The target was an HTH HARE-type domain-containing protein.

Target sequence: MSKYDQAAIEAVELIYQGATNSPVEAWDIATSELFGKGSWGQKKGCPKNAFLGLCEEGCIEGIPKGLYNTRRKSKNKDYAIKAVKLIKVQPNLLENIKELWNKVTNNSGISHNHQMDVVKALSKKNYIQG

Starting nanobody, numbered sequentially along the chain: QVQLQESGGGLVQAGGSLRLSCTTSGRTFSEYNISWFRQAPGEEREFVGAIFAYNGRTYYADSVKGRFTISRDNAKNTFYLQMNSLKTEDTAVYYCAATSPNGFIGSPEYYDYWGQGTQVTVSS

Predicted structure:
């Protein structure tokens, strides 16, 4: 389990507790605690954009649909949303991140960079909604 | 529209238990997220826990996790907060509140409907 699994969970829980209403701020706080403020691990865009994309589409229960990530278009948002849909029909994919990523990318050979860690963590916590 | 009324508050000794009720009226109670908040004198409202409309999942603040349980009785249009192992720091006015499924559960400003509150006092 990567630190990005933990970051996703912590970020959602900061929002649930009312510490912030901003998914961007929640992610920054969680990753500062786990990686150190300003670190390369905190700045990694793939897992961040996957997380924010789930938030923007209302995929996380208790976090409203909205425009949180400066309206930047991101393939990582699309990958995260597709992963959520796939897990609903094939829940066993939660136990095989490699297979999930391959299905999300249509076996394109794109390297996985923690996007599915975010999806897996939130799905296993039952934070994802339809 | 949704209307909420808390009951069941009172004085209880530390280590004791108390059950609060939130009786609601309105059309589609199962369509709202219901949260409990509390407020001690001179403090801001603090999130205690929620029960989600979508899947009935509950979530609790760390300060009460394992001691408090939220449940619902749809037949009675009532939500409950069961408080066990009470501590003096649990002393507060307790509020139930409702928001649409698209609201932030931990942020009081996103709740459209509030009860009047019920006082819970935990003595040592």
């Amino acid at each position: 389990m990567s630190k990005y699994d933990q970051a996703a969970i912590e970020a959602v829980e900061l929002i649930y507790q009312g510490a912030t209403n901003s998914p961007v701020e929640a992610w920054d706080i969680a990753t500062s605690e786990l990686f150190g403020k300003g670190s390369w691990g905190q700045k990694k865009g793939c897992p961040k954009n996957a997380f924010l994309g789930l938030c923007e589409e209302g995929c996380i229960e208790g976090i409203p649909k909205g425009l949180y990530n400066t309206r930047r278009k991101s393939k990582n948002k699309d990958y995260a949303i597709k992963a959520v849909k796939l897990i609903k029909v094939q829940p066993n994919l939660l136990e095989n991140i490699k297979e999930l990523w391959n299905k999300v990318t249509n076996n394109s050979g794109i390297s996985h960079n923690h996007q599915m860690d975010v999806v897996k963590a939130l799905s296993k916590k039952n934070y994802i909604q339809g | 529209q949704v209307q909420l009324q808390e009951s069941g508050g009172g004085l209880v000794q530390a280590g004791g238990s108390l059950r609060l009720s939130c009786t609601t009226s309105g059309r589609t109670f199962s369509e709202y997220n219901i949260s409990w908040f509390r407020q001690a004198p001179g403090e801001e409202r603090e999130f205690v826990g929620a029960i989600f409309a979508y899947n009935g999942r509950t979530y609790y603040a760390d300060s009460v996790k394992g001691r408090f349980t939220i449940s619902r009785d749809n037949a009675k249009n009532t939500f409950y907060l069961q408080m066990n192992s009470l501590k003096t720091e649990d002393t507060a006015v307790y509020y139930c509140a409702a928001t649409s499924p698209n609201g932030f559960i931990g942020s009081p400003e996103y709740y459209d409907y509030w009860g009047q509150g019920t006082q819970v006092t935990v003595s040592s």

All structures and binding outcomes here were predicted by computation, not measured.

The first variant was Y54R+F104P. In the binder's CDR2, Tyr54 had lain against target Glu61, Gln129 and Gly130, while Phe104 in CDR3 had covered target Ile15, Asn21, Pro64 and Tyr68. The pair was expected to hurt binding badly, and the starting design was kept. No reliable bound structure emerged. Proline removes an aromatic surface and constrains the backbone, but this variant alone could not assign the blame.

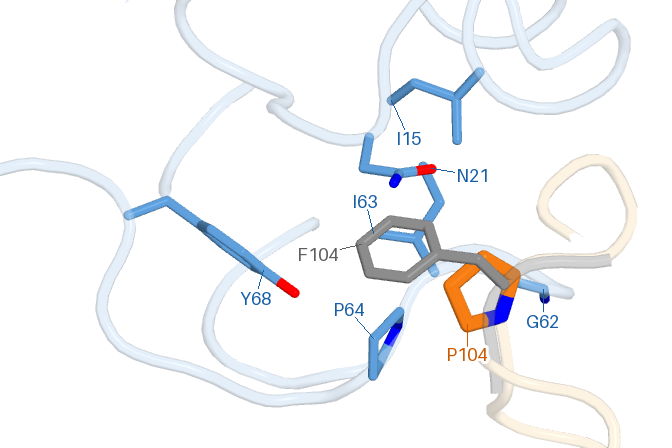
F104P beside target Ile15, Asn21, Pro64 and Tyr68, with the old side chain gray, the new one orange and target residues blue. Throughout, dashed lines are the polar contacts of just the one model drawn; only those that persist from model to model count as bonds in the text.

Y54R alone replaced the same tyrosine, whose backbone had also hydrogen-bonded to target Glu61. This mutation was expected to help, and it was carried forward. Arg54 lay along target Gln129 and hydrogen-bonded to it, although binder Phe104 lost touch with target Tyr68. A long, flexible donor probably suited this polar spot by the target's C-terminus. The result also pointed to F104P as the source of the earlier damage.

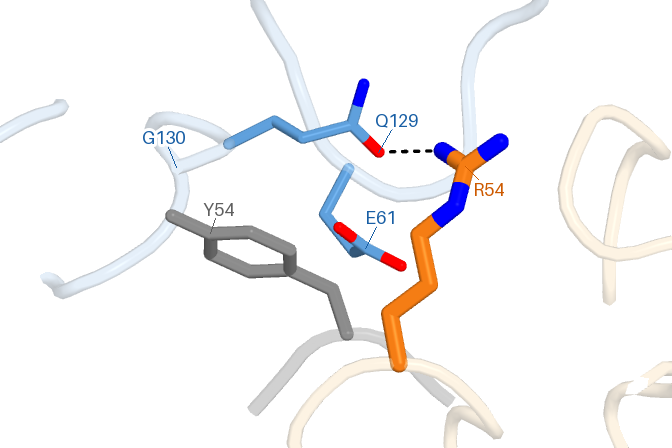
Y54R with target Glu61, Gln129 and Gly130.

Next, S107R changed a CDR3 serine that had hydrogen-bonded to target Asn21. The prediction was that it would help, so it joined Y54R in the best design so far. Arg107 gave up the serine's bond and settled against target Gly18. Glycine leaves the backbone exposed, and a long side chain may have been better able to reach and cover this loop.

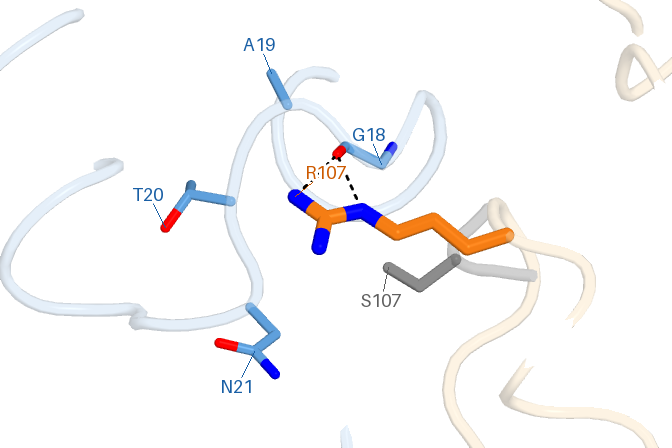
S107R alongside the target loop from Gly18 to Asn21.

R107A then cut that arginine, which had rested on target Gly18, back to a methyl group. It was expected to hurt severely, and Arg107 stayed. Alanine only grazed Gly18, and a new hydrogen bond from binder Tyr110 to target Asn21 evidently did not compensate. The likely trouble was that alanine offered neither arginine's reach nor serine's hydroxyl.

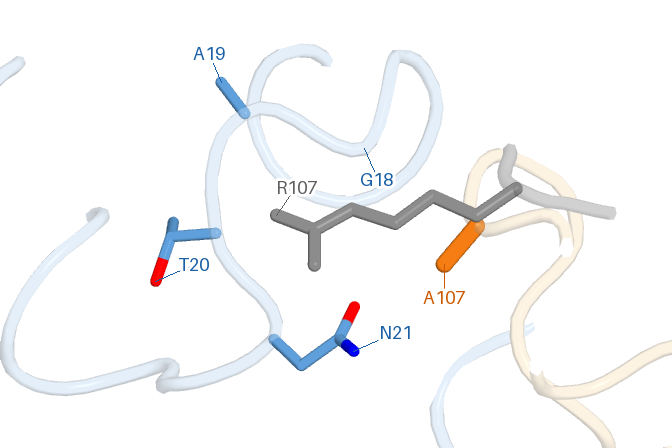
R107A with target Gly18, Ala19, Thr20 and Asn21.

In CDR2, Y59N replaced a tyrosine that had leaned on target Tyr16 and Gln17 and hydrogen-bonded to the latter. Expected to hurt, the mutation was dropped. Asn59 kept only the Tyr16 contact, while elsewhere binder Phe47 met target Gln17, and binder Arg54 and Asn55 engaged target Glu61. Asparagine was probably too short to span the neighbouring residues of the target helix.

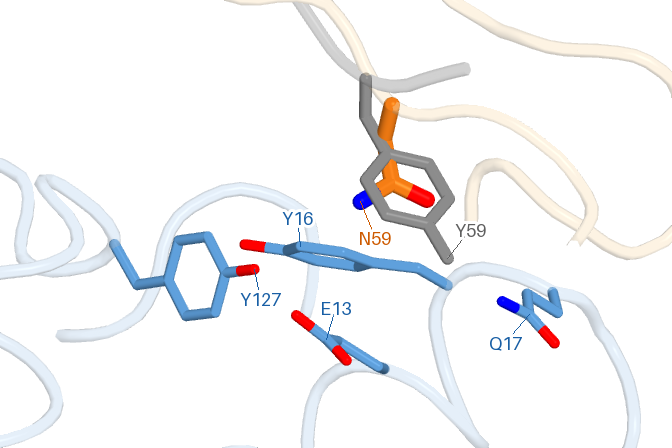
Y59N near target Glu13, Tyr16, Gln17 and Tyr127.

Y59F+G103N took the hydroxyl off that same tyrosine and added a side chain to a CDR3 glycine that had only brushed target Gly62 and Pro64. Together they were expected to help, and both were kept. Phe59 made no hydrogen bond but lay across target Glu13, Tyr16 and Gln17, whereas Asn103 remained peripheral. Binder Arg57 gained a salt bridge to target Glu61, and Arg107 a hydrogen bond to the backbone of target Ala19. The hydroxyl therefore seemed dispensable, though neither mutation could be credited separately.

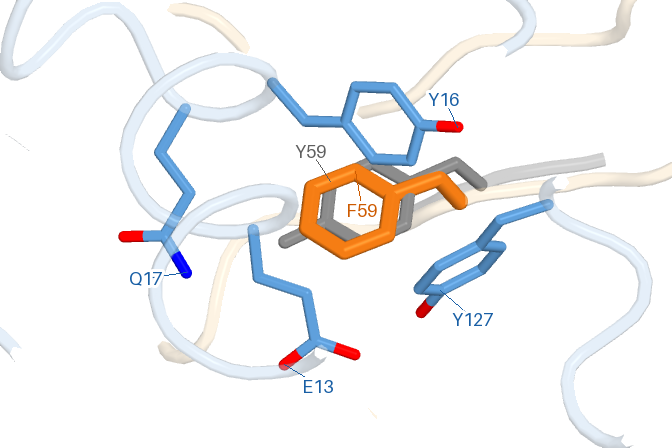
Y59F with target Glu13, Tyr16, Gln17 and Tyr127.

R54H+G106R altered both loops. Binder Arg54 had rested on target Gln129, and Gly106 had shared a backbone-to-backbone hydrogen bond with target Tyr16. The combination was expected to hurt greatly and was set aside. It gave no dependable pose from which to read contacts. Histidine may have lacked reach, or arginine may have crowded the closely approaching backbones, but the two effects could not be untangled.

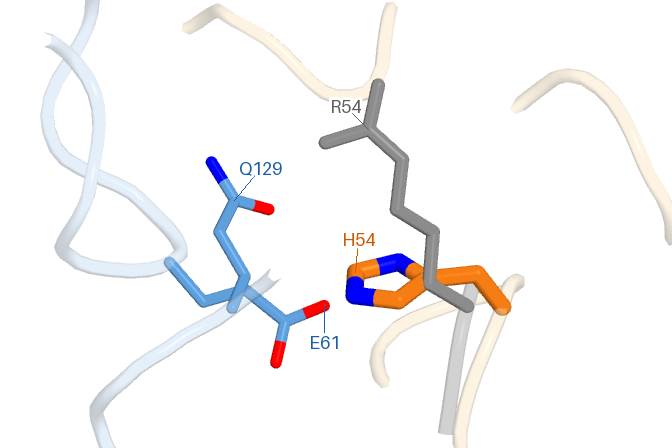
R54H laid onto the earlier design's pose, with target Glu61 and Gln129.

With F59Q, a flexible amide replaced the ring that had covered target Glu13, Tyr16 and Gln17. Little difference in binding was expected, and Phe59 was retained. Gln59 still touched Tyr16 and hydrogen-bonded to target Tyr127. The backbones of binder Tyr60 and Asp62 picked up bonds to target Gln17, while Gly106 lost its bond to Tyr16. These changes may have roughly cancelled, suggesting that a sufficiently long polar side chain could stand in for the ring.

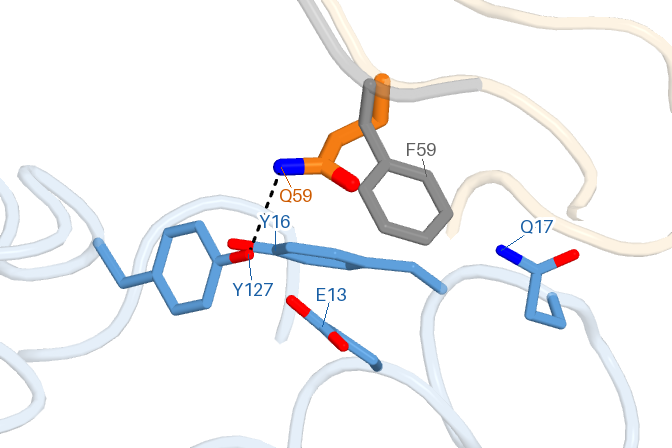
F59Q among target Glu13, Tyr16, Gln17 and Tyr127.

F52H changed the CDR2 phenylalanine that had sat against target Tyr16 and Glu61. The swap was expected to hurt a great deal and was not adopted. The nanobody could not be placed on the target with confidence, so no contacts explained the result. Plausibly, the smaller and more polar imidazole was a poor substitute for a hydrophobic ring beside Tyr16.

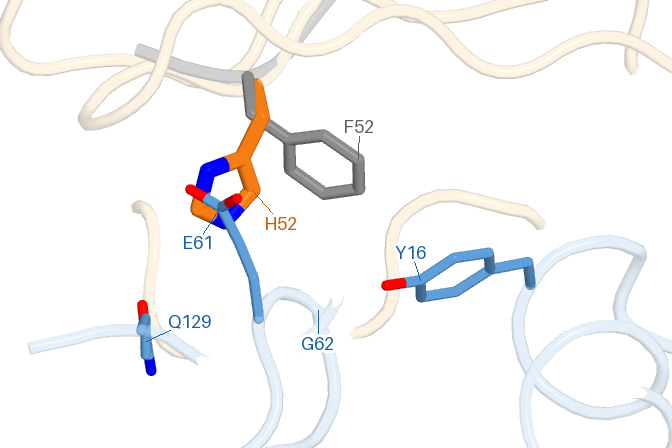
F52H superposed on the earlier design's pose, with target Tyr16, Glu61, Gly62 and Gln129.

Back in CDR3, F104L exchanged the ring then contacting target Ile15, Asn21, Ile63 and Pro64 for a branched aliphatic group. This was expected to hurt, so Phe104 remained. Leucine reached Asn21 and Pro64 but neither isoleucine. Binder Arg57 also lost its salt bridge, and Arg107 its bond to target Ala19. Hydrophobicity alone seemed insufficient for a patch that needed the breadth of a ring.

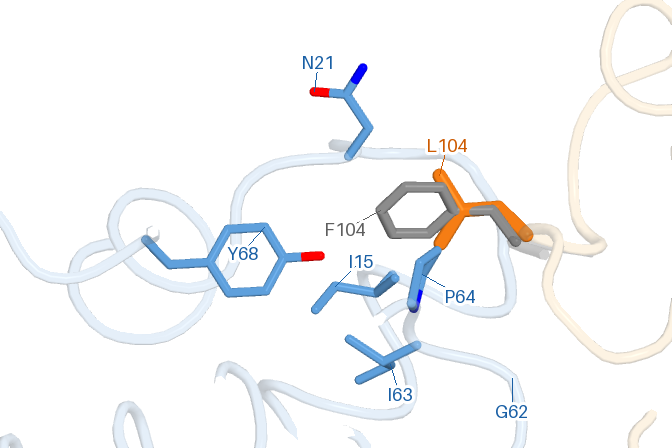
F104L with target Ile15, Asn21, Ile63 and Pro64.

F59Y+F104G restored the hydroxyl on the ring facing target Glu13, Tyr16 and Gln17, and removed the side chain facing Ile15, Asn21, Ile63 and Pro64. The two were expected to hurt heavily, and neither was kept. There was no trustworthy model of the complex. Since tyrosine had been accommodated at position 59 before, and even leucine had fallen short at 104, the glycine was the likelier cause, although it was not tested alone.

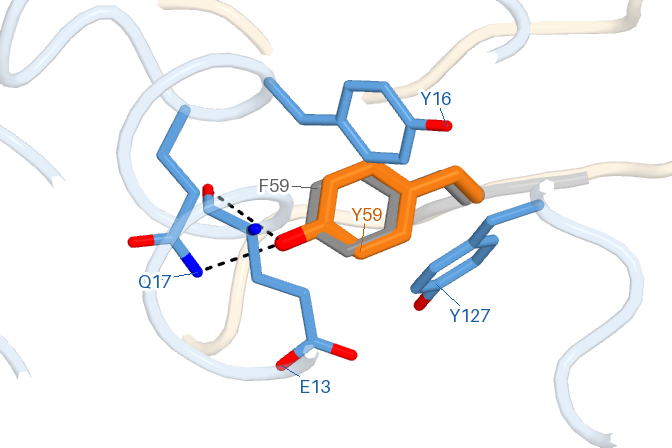
F59Y beside target Glu13, Tyr16, Gln17 and Tyr127.

F52L put an aliphatic side chain in place of the ring touching target Tyr16 and Glu61. It was expected to hurt markedly, leaving the best design so far unchanged. Leu52 held on to Glu61 but lost Tyr16, as did binder Arg57. Binder Phe47 now met target Tyr16 and Gln17, and Phe59 traded target Glu13 for Tyr127. This rearrangement suggested that Phe52 both supported Tyr16 and helped seat the neighbouring binder residues around it.

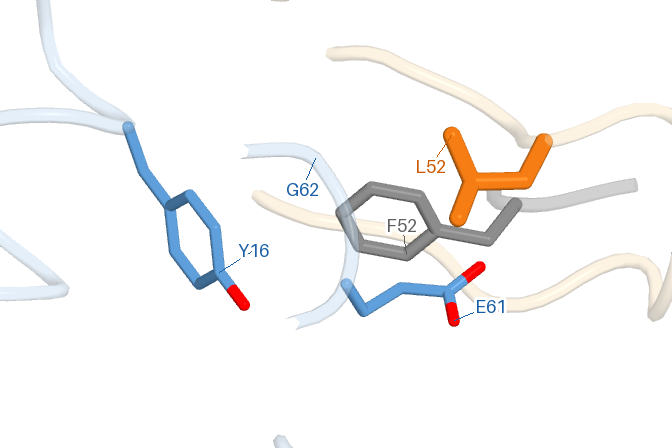
F52L near target Tyr16, Glu61 and Gly62.

G106H placed a ring on the binder glycine whose backbone had bonded to that of target Tyr16. The mutation was expected to hurt substantially and was discarded. His106 did find partners, touching target Gln17 and Gly18 and hydrogen-bonding to Asn21, but the backbone bond was gone. Binder Arg57 lost Tyr16 and its salt bridge to Glu61, ending up near the like charge of target Lys125. Added bulk had probably shifted the binder, costing more than the local contacts returned.

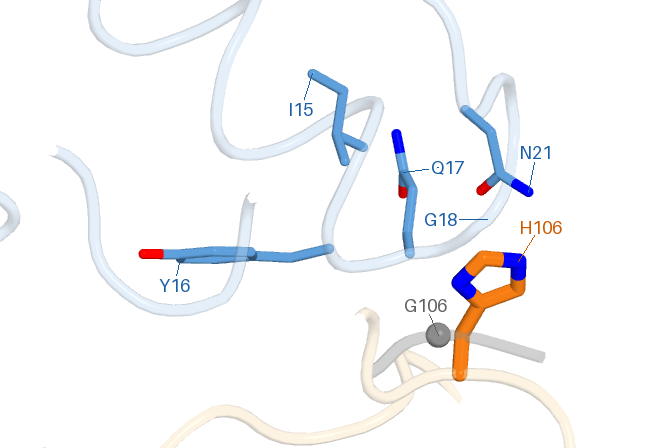
G106H with target Ile15, Tyr16, Gln17, Gly18 and Asn21.

N103Q lengthened by one methylene a CDR3 side chain that had scarcely reached target Gly62 and Pro64. It was expected neither to help nor to hurt appreciably, and Asn103 stayed. Glutamine was just as marginal to the interface, which probably explained the tolerance, although binder Arg57 lacked its salt bridge in this model.

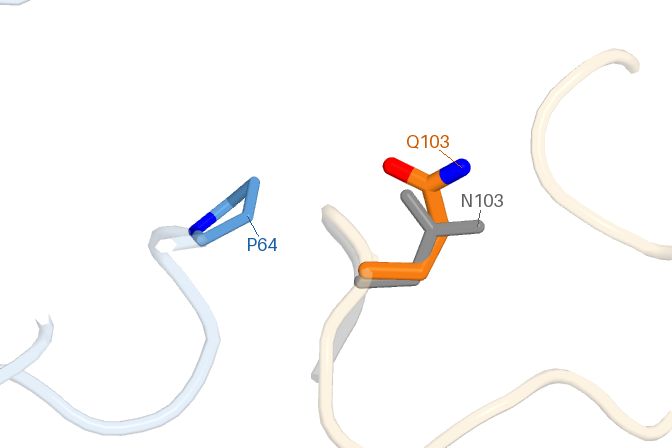
N103Q beside target Pro64.

In F52S, a small hydroxyl-bearing residue replaced the phenylalanine lying against target Tyr16 and Glu61. Here the expectation was that it would hurt severely, and Phe52 was retained. No convincing bound arrangement was found. Taken with histidine and leucine, serine suggested that this position needed both size and a nonpolar aromatic face.

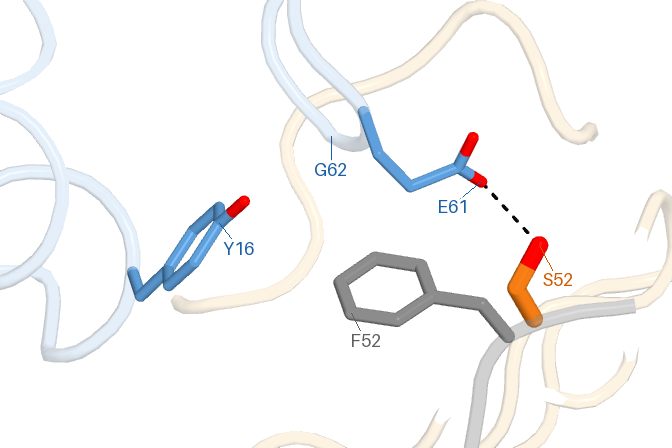
F52S with target Tyr16, Glu61 and Gly62.

I105L moved the branch point of a CDR3 side chain that had pressed against target Tyr16. The change was expected to hurt and was not taken up. Leu105 still touched Tyr16, but binder Arg57 no longer lay against that ring, and Phe104 lost target Ile63. New contacts from binder Phe47, Asp62 and Tyr110 apparently did not make up the difference. Isoleucine's shape may have held the surrounding residues in a better fit.

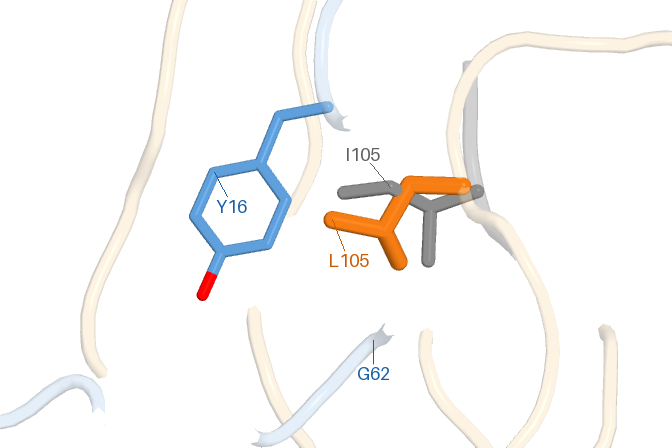
I105L near target Tyr16 and Gly62.

The best design overall was Y54R+Y59F+G103N+S107R, which had a confidently modelled interface and was predicted to bind far better than the start.

Final sequence: QVQLQESGGGLVQAGGSLRLSCTTSGRTFSEYNISWFRQAPGEEREFVGAIFARNGRTFYADSVKGRFTISRDNAKNTFYLQMNSLKTEDTAVYYCAATSPNNFIGRPEYYDYWGQGTQVTVSS

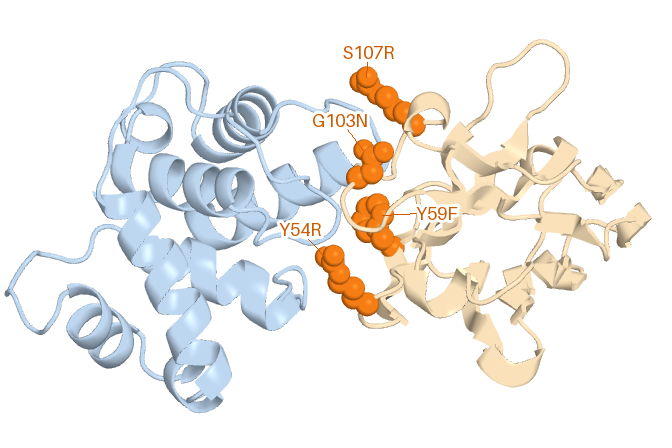
The whole final complex, with the target pale blue, the binder pale orange and the side chains that differ from the start as orange spheres.

The predictions favored a binder built around target Tyr16, with phenylalanine at binder position 52, isoleucine at 105, and glycine at 106 to let the backbones meet. Binder Arg57, never itself varied, linked Tyr16 with target Glu61, Asn126 and Tyr127. Position 59 needed enough length to engage the target, with phenylalanine and glutamine faring similarly, and 104 did best with a broad aromatic ring over target Ile15, Ile63 and Pro64. At the polar edges, arginine was preferred at 54, against target Gln129, and at 107, where it hydrogen-bonded to the backbone of target Gly18 and Ala19. Position 103 accepted either amide. The predictions argued against smaller side chains at 52 or 104, asparagine at 59, leucine at 105, alanine at 107 and bulk at 106, even when such a mutation brought new contacts of its own.